Side-chain replacements in a minibinder against a Prolixibacter phosphodiesterase

The starting design is a 63-residue minibinder with three helices, modelled against the strands and adjoining loops of the RNA 2',3'-cyclic phosphodiesterase from Prolixibacter. All structures and changes in binding described here are computed, and none has been checked by experiment.

Target sequence: MSKRTFIAIHIRPEEKLLKFIHELQGKLSKSRINWVNPDTMHLTLRFLGNTTKEQIGQILQEAPGIFNQKAPFEIALRGFGKFGSTQSPKVLWIGLEGDEALSELAAETELMVQSAGFEGVERGFRPHLTLGRVKWLKEADNLKKMLDDYREVVFQQIIVNEVVFYESILKPAGPVYRPIQKFKLEG

Starting design: TVFAEMIRAEFGMTSDQFIAFVDELERRKERGEVDYEEPDLRYLANLKTQLQAALERARRAAQ

Structure prediction before any mutation:
Amino acid sequence: MSKRTFIAIHIRPEEKLLKFIHELQGKLSKSRINWVNPDTMHLTLRFLGNTTKEQIGQILQEAPGIFNQKAPFEIALRGFGKFGSTQSPKVLWIGLEGDEALSELAAETELMVQSAGFEGVERGFRPHLTLGRVKWLKEADNLKKMLDDYREVVFQQIIVNEVVFYESILKPAGPVYRPIQKFKLEG
Amino acid sequence: TVFAEMIRAEFGMTSDQFIAFVDELERRKERGEVDYEEPDLRYLANLKTQLQAALERARRAAQ
Repeated sequence: MSKRTFIAIHIRPEEKLLKFIHELQGKLSKSRINWVNPDTMHLTLRFLGNTTKEQIGQILQEAPGIFNQKAPFEIALRGFGKFGSTQSPKVLWIGLEGDEALSELAAETELMVQSAGFEGVERGFRPHLTLGRVKWLKEADNLKKMLDDYREVVFQQIIVNEVVFYESILKPAGPVYRPIQKFKLEG
Repeated sequence: TVFAEMIRAEFGMTSDQFIAFVDELERRKERGEVDYEEPDLRYLANLKTQLQAALERARRAAQ
């Protein structure tokens, strides 16, 4: 019995970030954008996809020795950005600052999952918090102004003190994320 | 492939859509258009290269 899984840091947006997201959605209300539900926002460390019961068991066995040994650390959510051209953006996101420890955690996570038999992924780590995926943009001038105005804004400080091993369950209304296990950073 | 699944999860795109997306940004760079961030293009181009490699491995394995 297999499950679709990933390993991530849960992000709870605070008032300043929630107000920005609300303003952004209002300024782009005529566009077709798949907005991320704030309750499910996260920073993905590693997407695993189809994961067997045996592989889940291996991750549950290995993860405490890695994650529990890490000290909590702080990052900042800073800067509103996009992937894609200004006229045809595809993803809207918030950037990260102070993310050296997060990059180390992602690398250790990658080594752990490879030892459990997953194919390695060799990509540049470029962390971001996805806000929405753009299907079609109407209000390009509004978006450009918000990109300019919020490029350097610090939205939130985050203490990373927990890693979550998630199941992703596909539902008609979109994916539901269910924690398989949470691991405290206690080092 | 797990890489193609990651692209769909992160970007909401199929493999073909993602490749076309990055290719268009690369063509804009070659034309001297500056409506993107250079570090973002490097990141996306690297993902495209890895996606194409994963698809090629899957194609060869199916033979």

The binder's first helix lies across target Phe47 and reaches Arg133. Its second meets the target around Gly84 and Lys90, and its third runs from target Phe83 along the loop spanning Glu119 to Arg126. Each mutant is made from the best design so far, called the incumbent, and compared with it.

(1) F3L replaces a phenylalanine in binder helix 1 that rests against target Val121. When it is introduced, predicted binding declines sharply, and Phe3 stays. The mutant cannot be placed reliably on the target, so its contacts are unknown. Leucine is also hydrophobic, which suggests that the ring's size or flat shape matters.

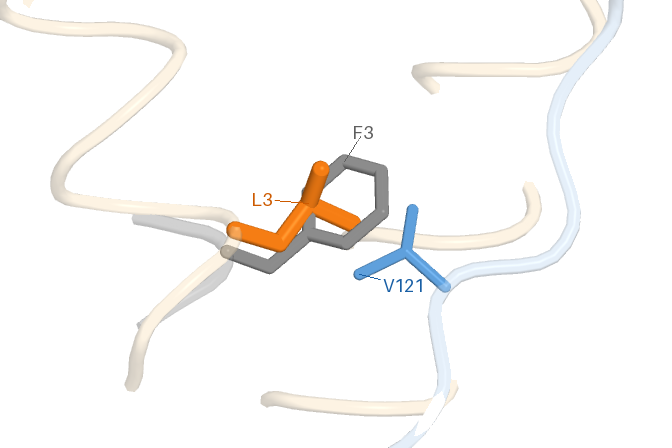
F3L laid onto the earlier pose, with the old side chain gray, the new one orange and target Val121 blue. Throughout, dashed lines are the polar contacts of just the one model drawn; some don't hold up in repeat predictions, and the text doesn't count them.

(2) Y43R replaces a helix 3 tyrosine that lies against target Phe83 and Arg126. With this replacement, the binder is expected to fall far short of the incumbent, and Tyr43 is kept. No dependable pose emerges. Arginine removes an aromatic surface and would put a positive charge beside target Arg126, either of which could be costly.

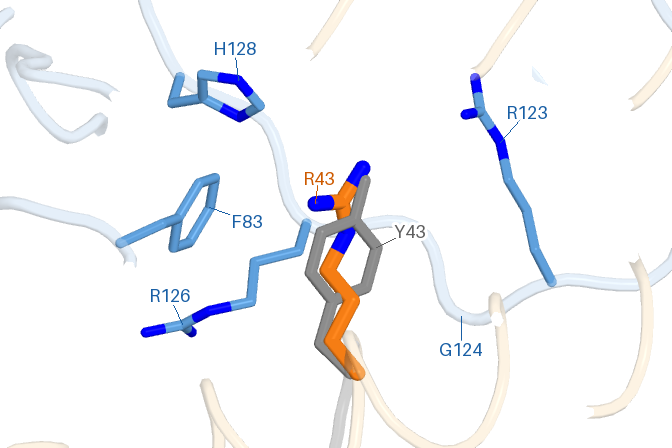
Y43R laid onto the earlier pose, near target Phe83, Arg123, Arg126 and His128.

(3) Y36E changes a binder loop tyrosine that only grazes target Lys82. According to the structural model, it greatly increases binding, and this mutant becomes the incumbent. Glu36 forms a hydrogen bond to target Thr86, while binder Gln50 stops packing against target Glu122. The gain may come from exchanging a little-used ring for a hydrogen-bond acceptor whose charge also suits the nearby lysine.

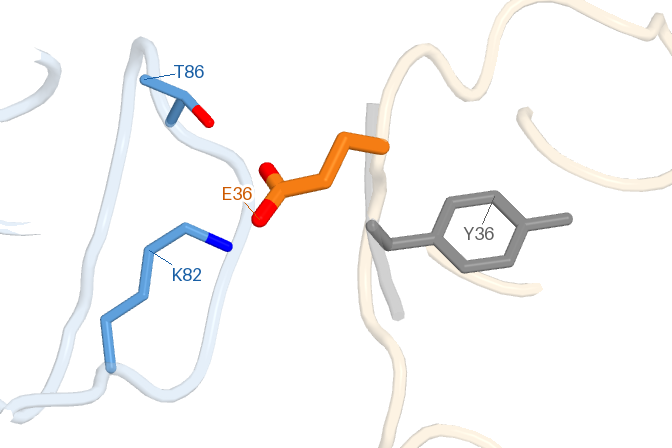
Y36E with target Lys82 and Thr86, the earlier binder laid onto the mutant's pose.

(4) L47A trims a helix 3 leucine that touches target Phe125 in the incumbent. In this mutant the predicted interaction is essentially preserved, and the replacement is not adopted. Ala47 has no lasting target contact. Binder Met6 and Glu10 also leave Phe125, and binder Arg28 loses its hydrogen bond to target Ser85. New contacts from binder Asp35 to target Thr86 and binder Gln50 to target Glu122 may compensate.

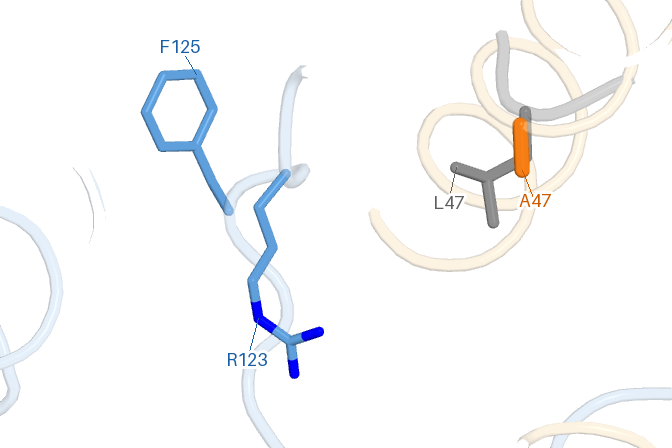
L47A with target Arg123 and Phe125.

(5) L44W enlarges a helix 3 leucine that sits against target Phe83. When it enters the incumbent, computed binding drops steeply, so Leu44 remains. Trp44 still meets Phe83, and helix 3 gains contacts with target Glu122, Arg123 and Gly124, but helix 1 loses packing with target Leu48 and Phe125. The bulky indole may shift the binder at the expense of its first helix.

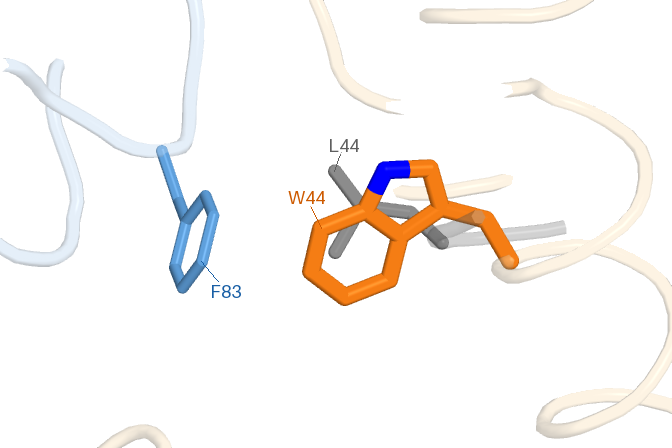
L44W with target Phe83.

(6) E10W replaces a helix 1 glutamate that hydrogen-bonds to target Thr44, touches Phe125 and makes a backbone hydrogen bond with Arg133. As long as it is included, the binder is predicted to underperform the incumbent by a wide margin, and Glu10 is retained. Trp10 keeps the backbone bond and leans on target Thr44 and Arg123, but the hydrogen bond to Thr44 disappears. Binder Met6 and Tyr43 leave target Phe125, and Tyr43 loses its bond to the backbone of target Arg126. A large ring probably fits this partly polar site poorly.

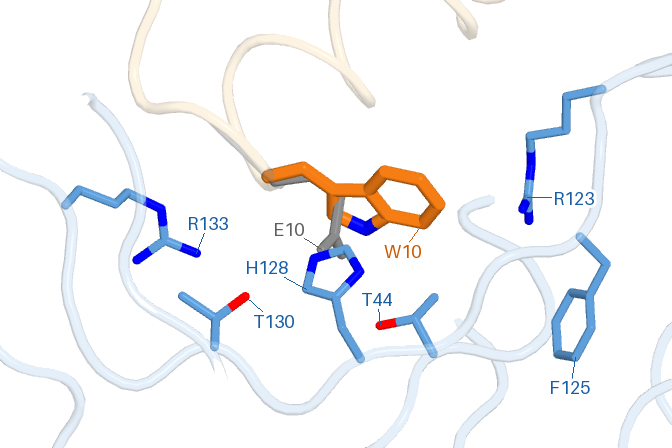
E10W among target Thr44, Arg123, Phe125 and Arg133.

(7) E5Q neutralizes a helix 1 glutamate that forms a salt bridge with target Arg4 and rests on Phe47. According to the model, it leaves binding about the same, and the incumbent stands. Gln5 gives up the salt bridge but stays on Phe47, and binder Gln50 regains target Glu122. The charge pair seems to add little, as is common for salt bridges exposed to water.

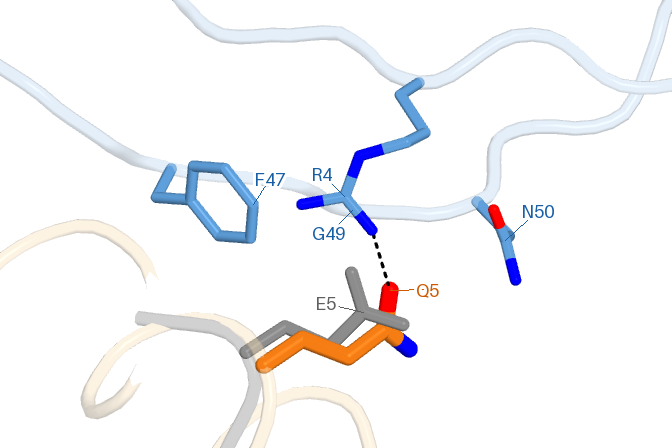
E5Q with target Arg4, Phe47, Gly49 and Asn50.

(8) R57L replaces the helix 3 arginine that forms a salt bridge with target Glu119. In this mutant the modelled interaction is greatly weakened, and Arg57 stays. The model settles on no trustworthy arrangement of the two chains. Leucine cannot pair with a carboxylate, so this end of the helix may lose an anchor.

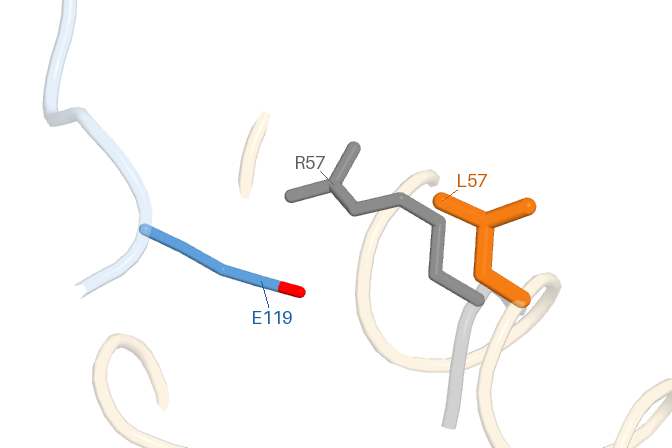
R57L with target Glu119.

(9) R57K exchanges the same arginine, the partner of target Glu119, for lysine. When it is introduced, predicted binding holds steady, and the incumbent is unchanged. Lys57 makes the same salt bridge. Taken with the leucine mutant, this suggests that the position needs a long, positively charged side chain, and that either basic residue serves.

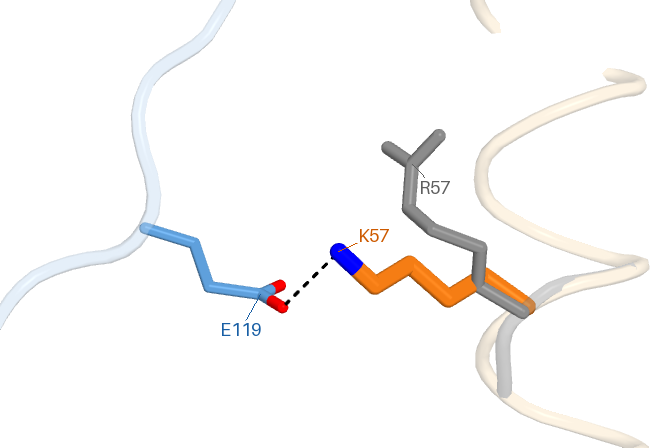
R57K with target Glu119.

(10) Y43E replaces the helix 3 tyrosine, which now contacts target Phe83, Phe125 and Arg126 and hydrogen-bonds to the Arg126 backbone. With glutamate here, the binder is expected to trail the incumbent badly, and Tyr43 is kept. Glu43 forms a salt bridge with Arg126 and touches target Gly124, but reaches neither phenylalanine. Binder Met6, Glu10 and Leu47 also lose Phe125. Since both charges fare poorly at this position, aromatic packing is the likely requirement.

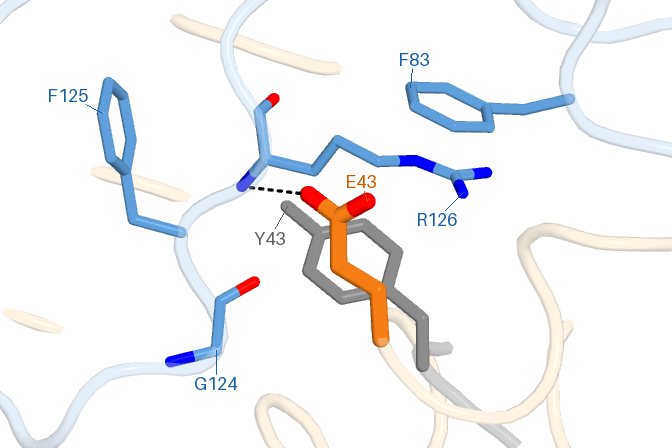
Y43E with target Phe83, Gly124, Phe125 and Arg126.

(11) F11Q replaces a phenylalanine at the end of helix 1 that nestles among target Phe83, Val91 and Phe125. According to the structural model, it strongly decreases binding, and it is discarded. The mutant's placement is too uncertain to assign contacts. A polar amide is presumably a poor match for this hydrophobic patch.

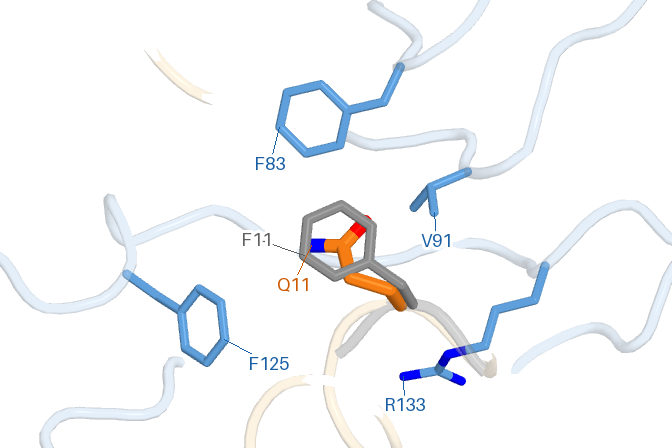
F11Q laid onto the earlier pose, with target Phe83, Val91, Phe125 and Arg133.

(12) F11M puts methionine in place of the same ring, which contacts target Phe83, Val91 and Phe125. In this mutant the predicted interaction is weakened, and Phe11 remains. Met11 touches all three residues, so the contacts alone do not explain the loss. A flexible chain may fill the space less snugly than a rigid ring, though its hydrophobicity could be why it costs less than glutamine.

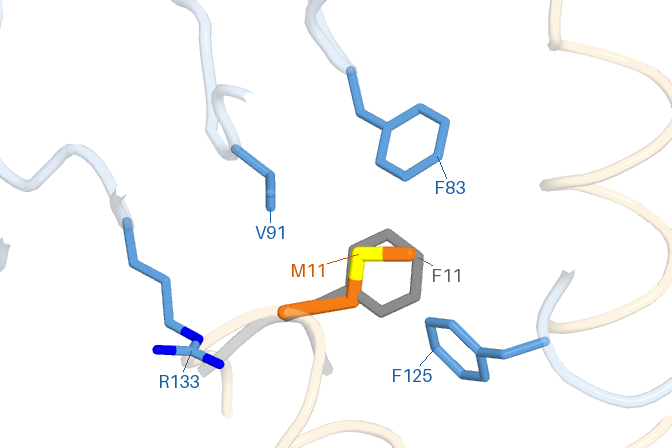
F11M with target Phe83, Val91, Phe125 and Arg133.

(13) E38D shortens a glutamate at the start of helix 3 that lies at the edge of contact with target Lys82 and Gly84. When it is introduced, computed binding hardly moves, and Glu38 is retained. Asp38 has no persistent partner on the target. A change that conserves charge at so peripheral a position probably disturbs little.

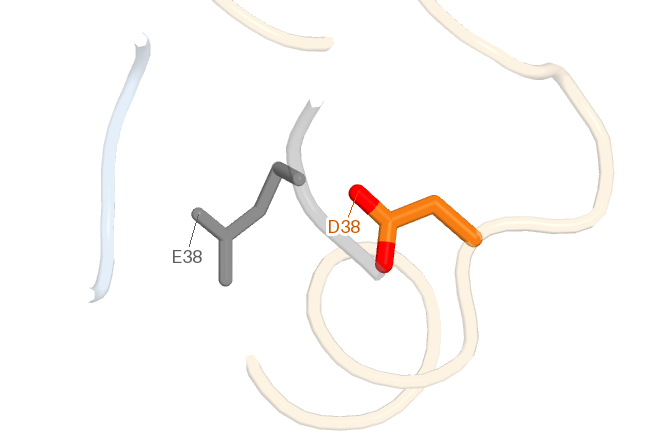
E38D, the earlier binder laid onto the mutant's pose, with no target residue near enough to draw.

(14) F11W enlarges the helix 1 ring that meets target Phe83, Val91 and Phe125. As long as it is included, the binder is predicted to bind far more weakly than the incumbent, which stays in place. No reliable bound structure is obtained. Tryptophan may be too large, and the mutants at this position together point to a hydrophobic site suited to the size and shape of phenylalanine.

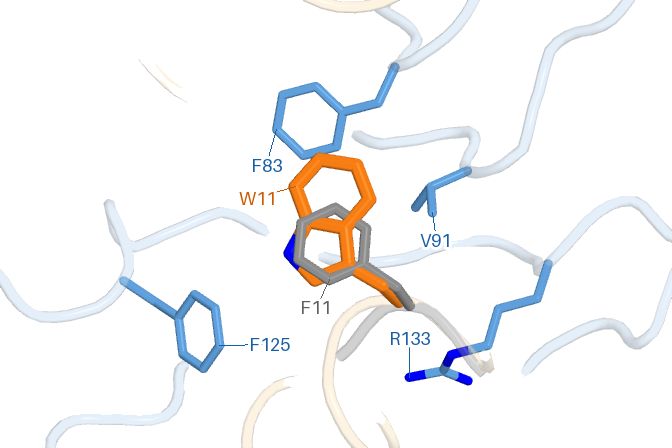
F11W laid onto the earlier pose, with target Phe83, Val91, Phe125 and Arg133.

(15) N46F replaces a helix 3 asparagine that has no consistent contact with the target. According to the model, it increases binding, and this mutant becomes the incumbent. Phe46 lies along target Glu122, Arg123 and Gly124. Binder Phe3 and Met6 gain target Arg123, and binder Asp35 gains a backbone hydrogen bond with target Lys82, while binder Met6, Glu10 and Tyr43 leave target Phe125. The ring probably helps by covering loop surface that asparagine left unused.

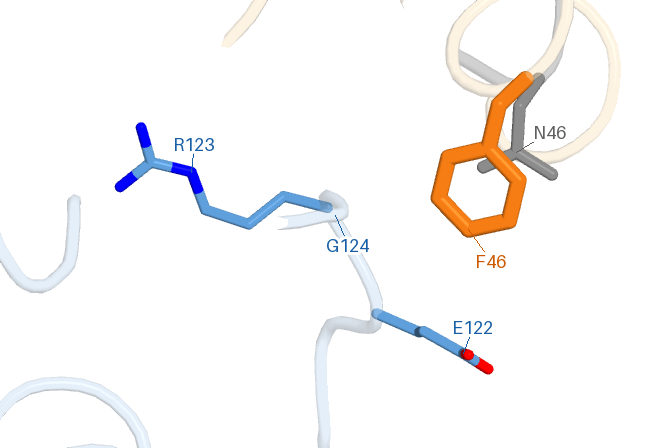
N46F with target Glu122, Arg123 and Gly124.

The best design overall carries Y36E and N46F and is predicted to bind far better than the starting design. Its interface is modelled with confidence. Here binder Glu36 forms a salt bridge with target Lys82 and a hydrogen bond to the Gly84 backbone, while binder Asp35 engages target Thr86.

Final design: TVFAEMIRAEFGMTSDQFIAFVDELERRKERGEVDEEEPDLRYLAFLKTQLQAALERARRAAQ

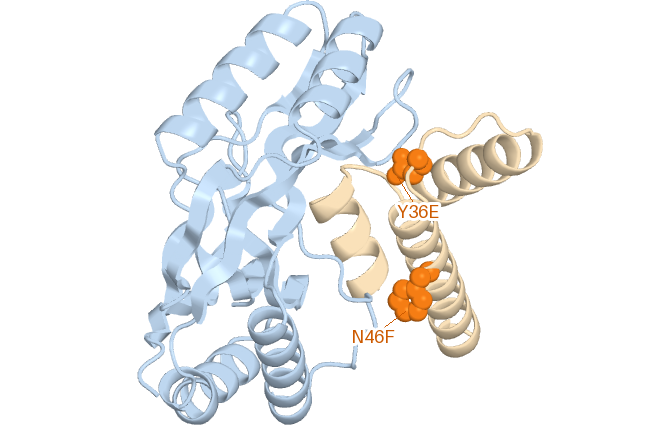
The final complex, with the target pale blue, the binder pale orange and the side chains introduced by Y36E and N46F as orange spheres.

The predictions favor a binder that fits hydrophobic side chains closely around target Phe83, with phenylalanine at binder position 11, tyrosine at 43 and leucine at 44. Along the target's Glu119 to Arg126 loop, they favor phenylalanines at binder positions 3 and 46 and arginine or lysine at 57. Glutamate is preferred to tyrosine at binder position 36, beside target Lys82, and to tryptophan at 10. Binder positions 5, 38 and 47 tolerate the replacements tried. The models argue against tryptophan at 10, 11 or 44, against trading the rings at 3, 11 or 43 for non-aromatic side chains even where a salt bridge results, and against removing the positive charge that faces target Glu119.